# Refining a nanobody against a response regulatory domain

A histidine sits among the alanine, valine and leucine side chains of one helix on the target, a response regulatory domain-containing protein. This largely nonpolar patch, with a neighbouring sheet and acidic loops, forms the site for a nanobody (VHH). All structures and effects on binding described here come from prediction, and none has been measured in a laboratory.

Target sequence: MTVLVVGVPDGEQLELLRSGIQRNPHFQVVSHAHDPAVALAHARVLLPDITVMSLPAGIDAIDSDPAALRVFRGVRGLDPPSGVVLRTAAAQVPRAVAGLAVEGAVHVVREGDFDALMRALRTIGLRRASCDPDEMP

Starting nanobody: EVQLVESGGGLVQPGGSLRLSCAASGYTFSLYIFGWYRQAPGKGREFVAAISRGGDTSYADSVKGRFTISRDNSKNTVYLQMNSLRAEDTAVYYCAARRRSRYSRLYWGQGTQVTVSS

Structure prediction before any mutation:
């Protein structure tokens, strides 16, 4: 499973996230981008299986941040669509984002809850494998 | 399965140029997305450039305007033209390939060393 990371600047936090995801050999971080326009350019070419997006602190809904919404819609509109894990810095999952967290392709986790992140990645991976007979015998 | 073999690495002075090649074998080259990655000592493997099946390209910000990825489907080869090289470009460069499908994995070459030093 290939992973694109969006909204995490270069530095220690990105390296911790990358190395943490890649401890599971089923997942490989293929690129990262802080800037939404760069993220979409990478996603169009790389066609990631999963996009891990960080929402800014204080964002109550993804549609309250036009840049985040553009990335979300862009990666969900790929062929095949990218699964999405939304990371929020908020103490609670934002209400409008919770309405988008439909089982399977889109998950919401708290920033810093690495176990929840890895569960979401595995859930998306299992769902894609069971729904794509061309990839599984 | 795909097998990837990189070549063209070496020692070069700052401001110089190198062209890396990645020969792909084992089946239908035109179905694959290709990329170049690099790993400097003590660092993780980082994205450099990628090219889609249709020839669309994407670059890391640190190499934009200096590096050019290309593909030749008739020769089953991917290239990385590296211009205006800098010391921070010193790394082992890896070719990577991925088929456009829902559960494709990323295949890696063994890497080629690029050293930029005066």
């Amino acid at each position: 499973m290939t992973v694109l990371v969006v909204g995490v600047p270069d530095g220690e936090q990105l390296e911790l996230l990358r190395s943490g995801i890649q401890r599971n050999p089923h997942f490989q971080v293929v690129s990262h981008a802080h800037d939404p326009a760069v993220a979409l350019a990478h996603a169009r070419v790389l066609l990631p299986d999963i996009t891990v997006m960080s929402l800014p602190a204080g964002i109550d809904a993804i549609d309250s941040d036009p840049a985040a919404l553009r990335v979300f819609r862009g990666v969900r509109g790929l062929d095949p669509p990218s699964g999405v894990v939304l990371r929020t810095a908020a103490a609670q999952v934002p209400r409008a984002v919770a309405g988008l967290a439909v089982e399977g392709a889109v998950h919401v986790v708290r920033e810093g809850d690495f176990d929840a992140l890895m569960r979401a990645l595995r859930t998306i991976g299992l769902r894609r494998a069971s729904c794509d007979p061309d990839e599984m015998p | 399965e795909v097998q990837l073999v990189e070549s063209g690495g070496g020692l070069v002075q700052p401001g110089g140029s190198l062209r890396l090649s990645c020969a792909a074998s084992g089946y239908t080259f035109s179905l694959y997305i290709f990329g170049w990655y690099r790993q400097a000592p003590g660092k993780g493997r980082e994205f450099v450039a990628a090219i889609s099946r249709g020839g669309d390209t994407s670059y890391a910000d640190s190499v934009k305007g200096r590096f050019t990825i290309s593909r030749d489907n008739s020769k089953n080869t991917v290239y990385l033209q590296m211009n205006s090289l800098r010391a921070e470009d010193t790394a082992v460069y890896y070719c990577a390939a991925r088929r456009r499908s829902r559960y494709s994995r990323l295949y890696w070459g063994q890497g080629t060393q690029v050293t930029v030093s005066s």

Residues are numbered sequentially along each chain, without an antibody numbering scheme. Each new design modifies the working design, the best so far, and is compared with it.

At the start, the nanobody's framework residues Tyr37 and Phe47 cover the target's Val30 and Ser31, while its second binding loop, CDR2, lies along the helix bearing target His42, Val45 and Leu46. The nanobody's CDR3 reaches the target's Asp49, Asp79 and Ala129.

## CDR2 and the His42 helix

Ser52→Asn and Ser58→Val, both in CDR2, make the modelled interaction much stronger. Asn52 rests on the target's Val45 as serine did. Val58 keeps the contacts with target His42 and Val45 and adds Ala41, plausibly because a branched hydrocarbon suits this surface. Elsewhere, the nanobody's Leu106 and Trp108 engage target Gln28, while its Arg100 loses a salt bridge to target Asp79. Neither substitution can be credited alone, and both enter the working design.

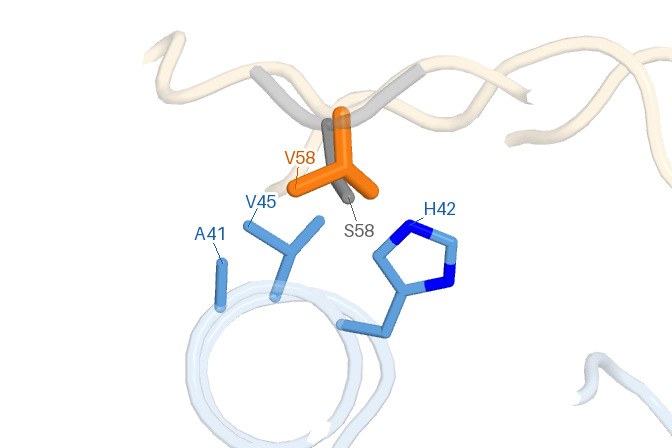
Ser58→Val beside target Ala41, His42 and Val45, with the old side chain gray, the new one orange and target residues blue. The close-ups each come from a single predicted structure, whose polar contacts are dashed; the text counts only contacts that most of the models share.

Asp56→Glu, also in CDR2, leaves predicted affinity essentially unchanged. Both acids only graze the target's Val45, which offers no complementary charge. Aspartate stays.

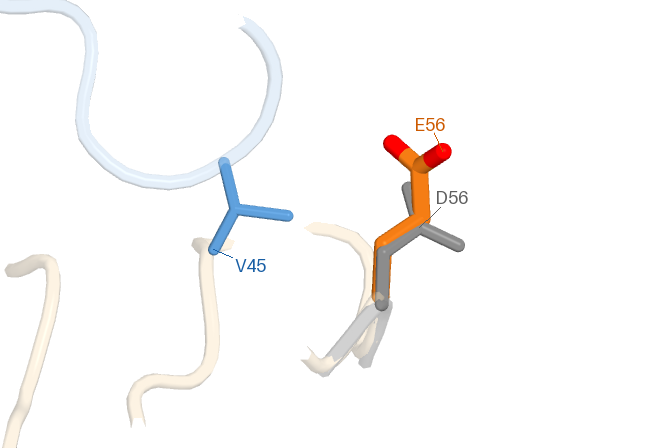
Asp56→Glu near target Val45.

Val58→Ala with Tyr103→Gly in CDR3 scores level with the working design and is not adopted. Ala58 gives up target Ala41 but holds His42 and Val45. Tyr103 only brushed target Glu135, and glycine forms a backbone hydrogen bond to target Asp49. A smaller residue appears tolerable at 58, although the two changes could offset each other.

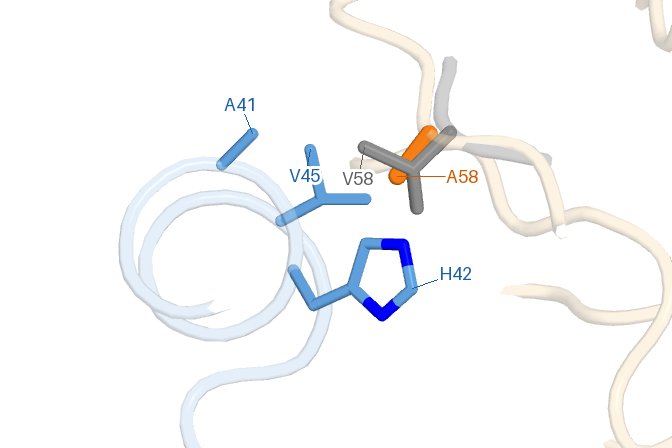
Val58→Ala beside target Ala41, His42 and Val45.

## The CDR3 tip and the helix face

Arg102→Asn in CDR3 is expected to neither help nor hurt. Arginine scarcely reaches target Asp49, whereas asparagine lies against target Pro80 and hydrogen-bonds to Arg128. The salt bridge from nanobody Arg100 to target Asp79 returns, but the bond from nanobody Trp108 to target Gln28 goes. Arg102 stays.

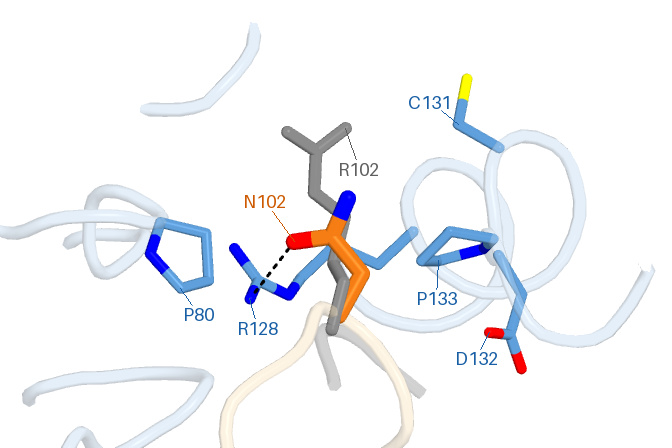
Arg102→Asn near target Pro80, Arg128 and Asp132.

With Val58→Arg and Tyr103→Ala, the nanobody is far less likely to bind, by the model, and the pair is dropped. No reliable placement emerges, so there are no new contacts to read. Because glycine was tolerated at 103, suspicion falls on the long, charged arginine replacing a valine that fitted against the target's helix.

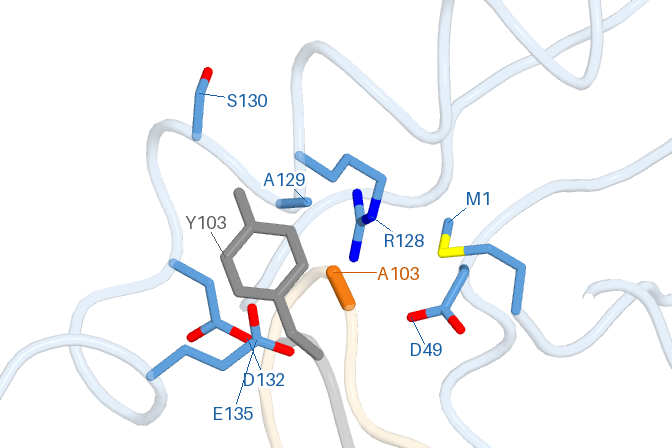
Tyr103→Ala near target Arg128, Ala129 and Glu135.

Arg102→Lys makes no real difference to the modelled interaction and is set aside. Lysine preserves the charge and trades a glancing contact with target Asp49 for equally faint ones with Arg128 and Ala129.

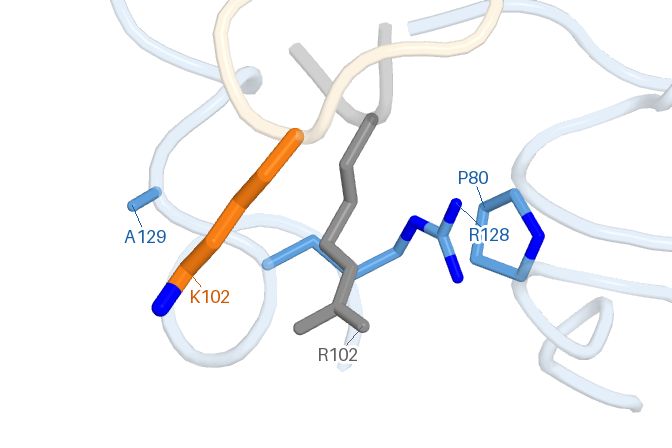
Arg102→Lys near target Pro80, Arg128 and Ala129.

Arg102→Phe also scores on a par with the working design, so arginine remains. The ring settles against target Pro80, Arg128 and Asp132, and its backbone hydrogen-bonds to Asp132. These extra contacts bring no predicted gain, suggesting that side-chain chemistry at 102 matters little in this setting.

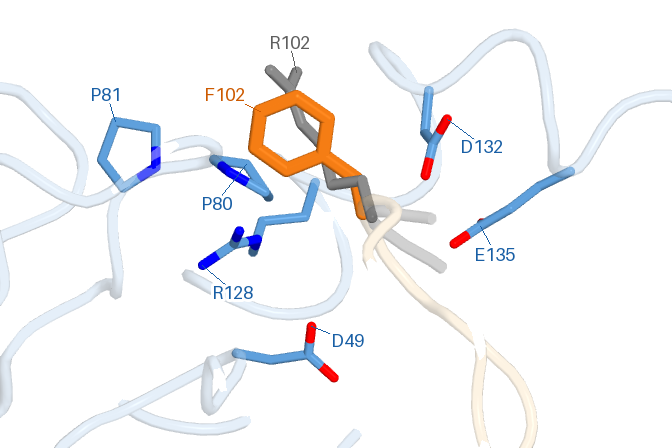
Arg102→Phe among target Pro80, Arg128 and Asp132.

Tyr103→Thr with Arg105→Gln, both in CDR3, holds predicted affinity steady and is not kept. Threonine meets target Ala129 in place of tyrosine's faint contact with Glu135. Arg105 had no lasting partner, and glutamine merely skims target Met1, Pro25, His26 and Gln28. Neither original side chain seems to have much to lose.

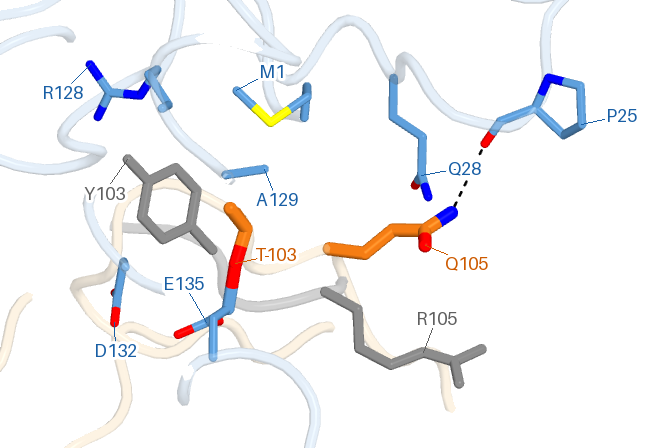
Tyr103→Thr and Arg105→Gln near target Met1, Gln28, Ala129 and Glu135.

Ala50→Met and Val58→Tyr in CDR2 are expected to reduce affinity sharply, and both are discarded. Ala50 had sat on target Leu46 and Val58 on the same helix, but the model cannot place the new design with confidence. Crowding is a reasonable inference, since either larger side chain could hold the nanobody off the helix.

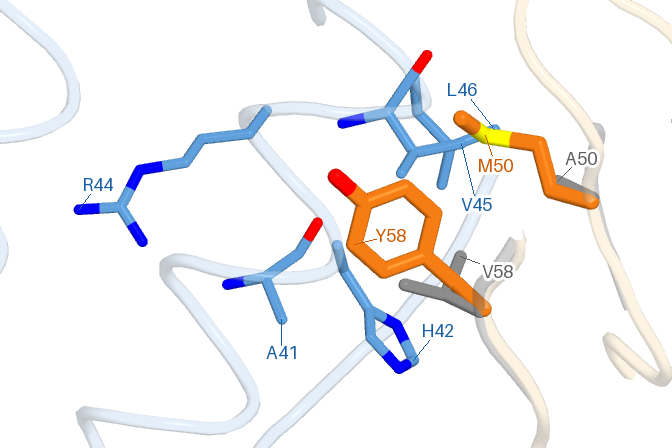
Val58→Tyr and Ala50→Met, laid onto the earlier design's pose, beside target His42, Val45 and Leu46.

Ser104→Thr in CDR3 is neutral in the prediction. Serine's marginal contact with target Glu135 disappears, and threonine finds no steady partner. The salt bridge from nanobody Arg100 to target Asp79 reappears, as in several other neutral designs, so it seems insufficient by itself to improve the interface. Serine stays.

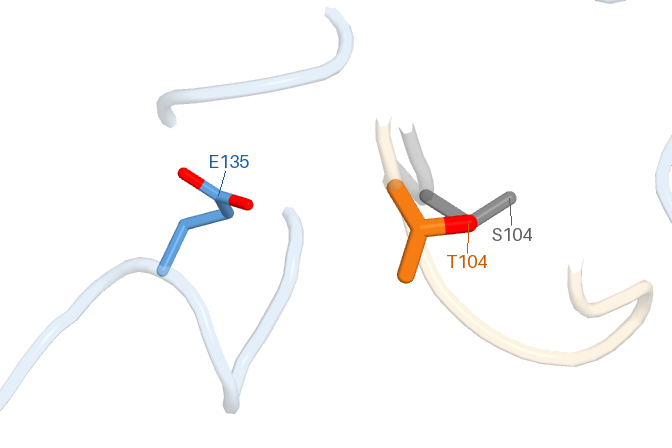
Ser104→Thr near target Glu135.

## The CDR3 base and the Leu46–Asp49 stretch

Arg98→Tyr, near the beginning of CDR3, is expected to enhance affinity and joins the working design. Arginine formed a salt bridge with target Asp49 and hydrogen bonds to Thr2 and the backbone of Leu46 and Leu47. Tyrosine keeps the Leu46 backbone bond and lays its ring against Thr2 and Leu46, which may suit this partly nonpolar spot better than a charge.

The rest of CDR3 also settles differently. Ser104 now hydrogen-bonds to target Asp49, Ser101 to target Glu135 and Tyr103 to target His26, while Arg100 regains its salt bridge. The predicted gain may therefore belong to the whole loop.

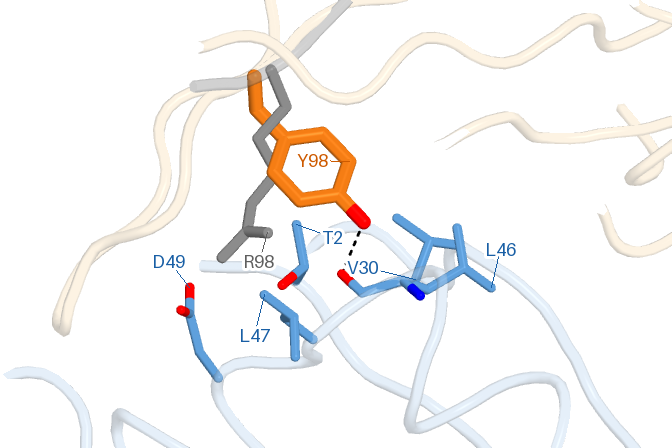
Arg98→Tyr among target Thr2, Leu46, Leu47 and Asp49.

With Ser104→Asn and Arg105→Lys, the modelled interaction gets weaker, and neither is retained. Asparagine adds contacts with target Thr2 and Leu47, but loses serine's side-chain bond to Asp49 and backbone pairing with Met1. Lys105, like arginine, has no steady partner. The nanobody's Arg100 and Arg102 lose contacts too, suggesting a displaced loop.

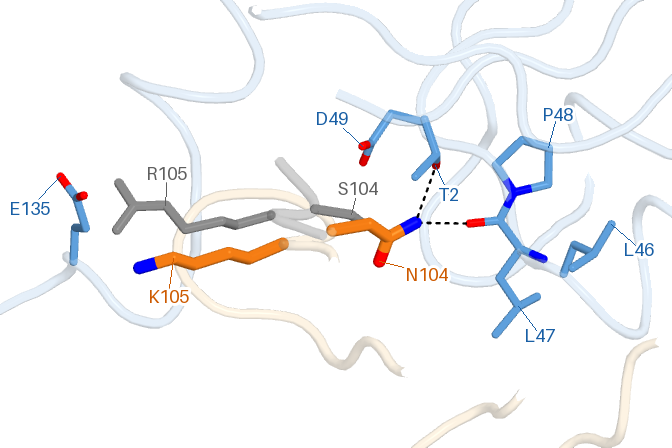
Ser104→Asn and Arg105→Lys near target Thr2, Leu47 and Asp49.

Ile33→Phe in CDR1, paired with Ser104→Asn, scores below the working design and is rejected. Phenylalanine covers target Leu47 as isoleucine did. Asn104 keeps the pairing with target Met1 this time but again lacks the side-chain bond to Asp49, and nanobody Tyr98 loses its bond to target Leu46. Asparagine is the shared suspect in these two designs, though it is never tested alone.

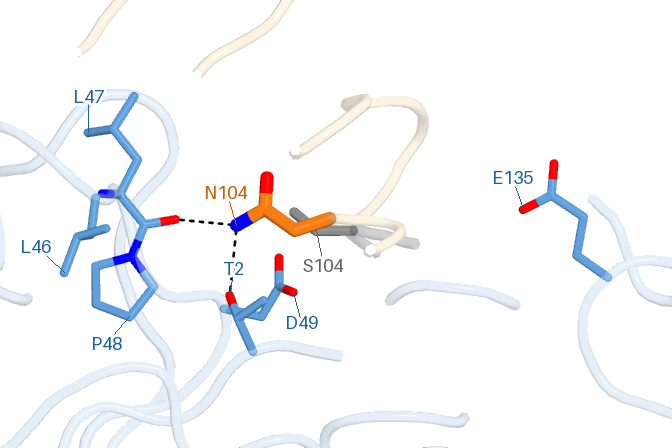
Ser104→Asn near target Thr2, Leu47 and Asp49.

Ile33→Lys with Ile51→Leu in CDR2 is expected to hurt considerably, so both isoleucines stay. Lysine hydrogen-bonds to the backbone of target Leu46 but abandons the packing on Leu47, while Leu51 loses a faint contact with target Val45. CDR3 also loses its links to target Asp79 and Glu135. A charge in place of a hydrocarbon contact is the likelier culprit.

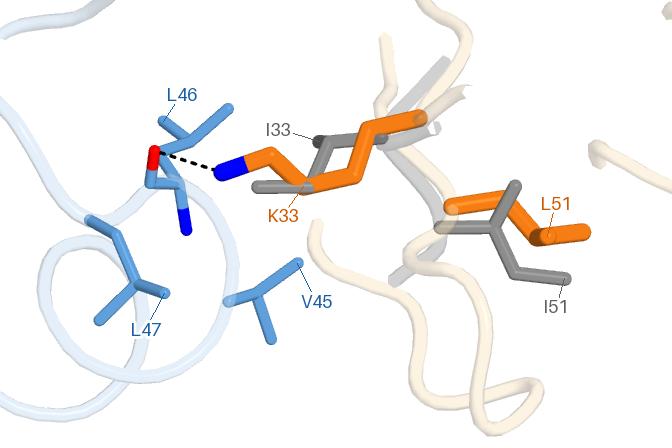
Ile33→Lys and Ile51→Leu beside target Val45, Leu46 and Leu47.

## CDR3 and the target's chain ends

Tyr103→Phe weakens the modelled interaction and is not carried forward. In the working design, tyrosine now nestles against target Met1, Gly125, Ala129 and Glu135 and hydrogen-bonds to His26. Phenylalanine retains only Ala129, and the nanobody's Arg100 and Arg102 loosen as well. Since only a hydroxyl is removed, that group probably helps position the ring.

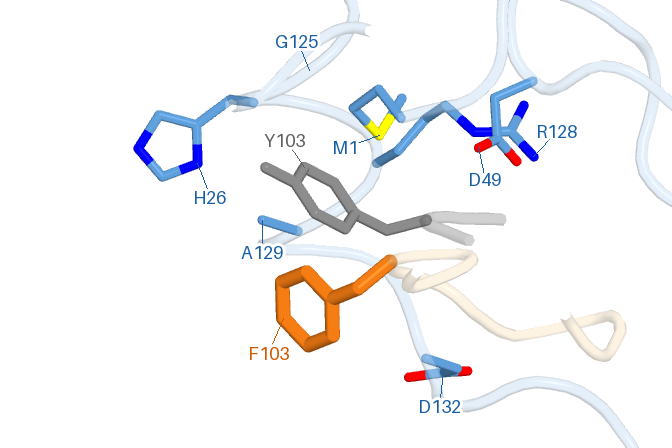
Tyr103→Phe among target Met1, His26, Gly125 and Ala129.

Arg102→Tyr and Leu106→His, both in CDR3, score far below the working design and are dropped. Arg102 lay against target Pro80, Arg128 and Asp132, whereas tyrosine moves to Met1, Gly125, Leu126 and Ala129. The more polar His106 keeps target Gln28 but loses leucine's contacts with Thr2 and Val30. The nanobody's Tyr98 and Arg100 also lose hydrogen bonds, a broad rearrangement that either substitution could cause.

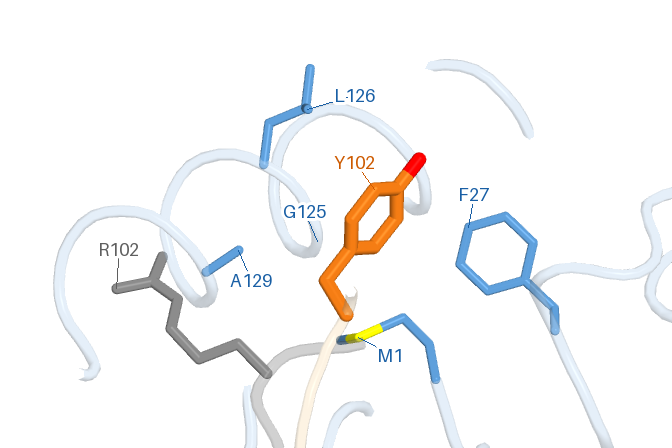
Arg102→Tyr, with the old binder laid onto the new pose, near target Met1, Gly125, Leu126 and Ala129.

Ala50→Val in CDR2 with Ser101→Tyr in CDR3 leaves the nanobody much less likely to bind, by the model, and neither is kept. Valine still meets target Leu46. Tyrosine forfeits serine's hydrogen bond to target Glu135 and just brushes Pro80, while neighbouring CDR3 contacts fall away. The contacts point toward position 101, but extra bulk at 50 may contribute.

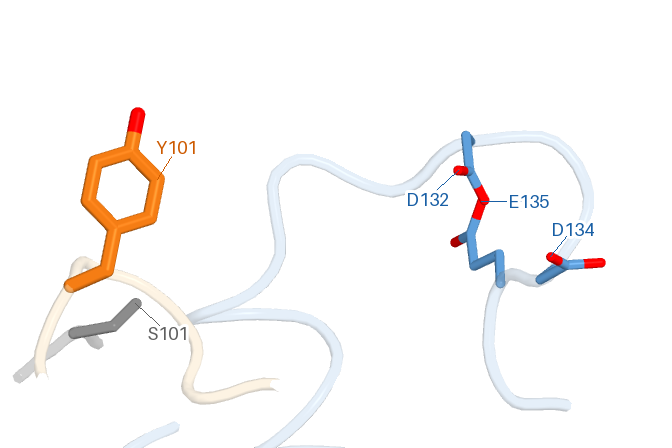
Ser101→Tyr near target Asp132, Asp134 and Glu135.

Tyr103→Gly alone is expected to reduce affinity, so tyrosine stays. Glycine keeps only a trace of contact with target Met1, and the nanobody's Arg100, Ser101 and Arg102 each lose an interaction. The same substitution was part of a neutral design when Tyr103 hardly met the target. Its cost appears to depend on the loop arrangement that comes with Tyr98.

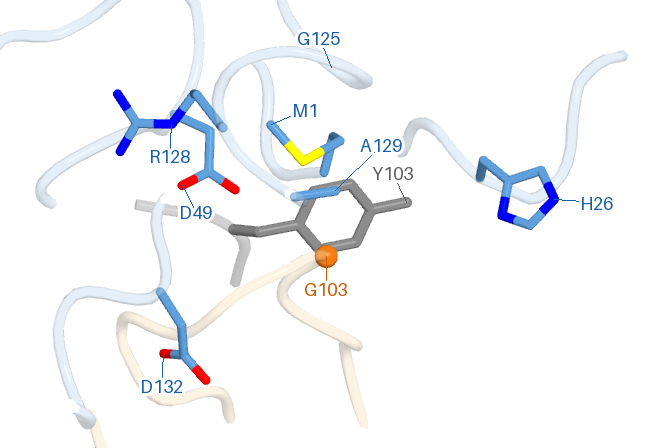
Tyr103→Gly among target Met1, His26, Gly125 and Ala129.

## What the target wants from a binder

The best design carries Ser52→Asn, Ser58→Val and Arg98→Tyr. It scores far above the starting nanobody, with a confidently predicted interface.

Final nanobody: EVQLVESGGGLVQPGGSLRLSCAASGYTFSLYIFGWYRQAPGKGREFVAAINRGGDTVYADSVKGRFTISRDNSKNTVYLQMNSLRAEDTAVYYCAAYRRSRYSRLYWGQGTQVTVSS

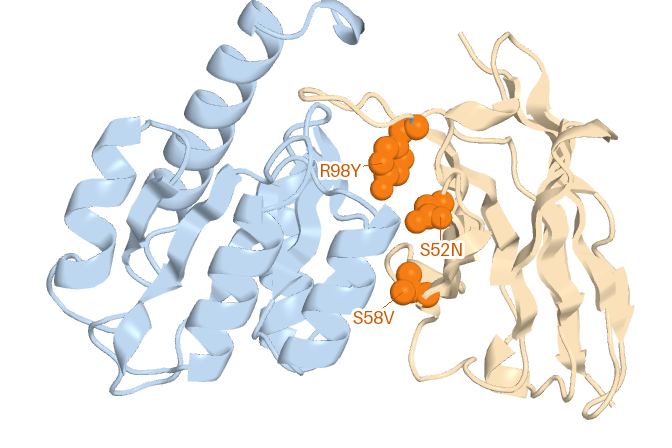
The whole final complex, with the target pale blue, the nanobody pale orange and side chains that differ from the start as orange spheres.

Against the target's His42 helix, the predictions favor compact, uncharged nanobody residues: Ala50, Asn52 and Val58. They also favor nonpolar cover from Ile33 on target Leu47 and Leu106 on target Thr2 and Val30, alongside the framework contacts of Tyr37 and Phe47.

In CDR3, they favor Tyr98 against target Thr2 and Leu46, and Tyr103 with its hydroxyl available to target His26. Small hydroxyl side chains at 101 and 104 suit target Glu135 and Asp49, while Arg100 pairs with target Asp79. Position 102 accepts varied chemistry before Tyr98 arrives, but that freedom cannot be assumed afterward.

The predictions argue against trimming Tyr103 once it is seated. On evidence from paired substitutions only, they also discourage bulk at 50, 58 and 101, lysine at 33, asparagine at 104, and tyrosine at 102 together with histidine at 106.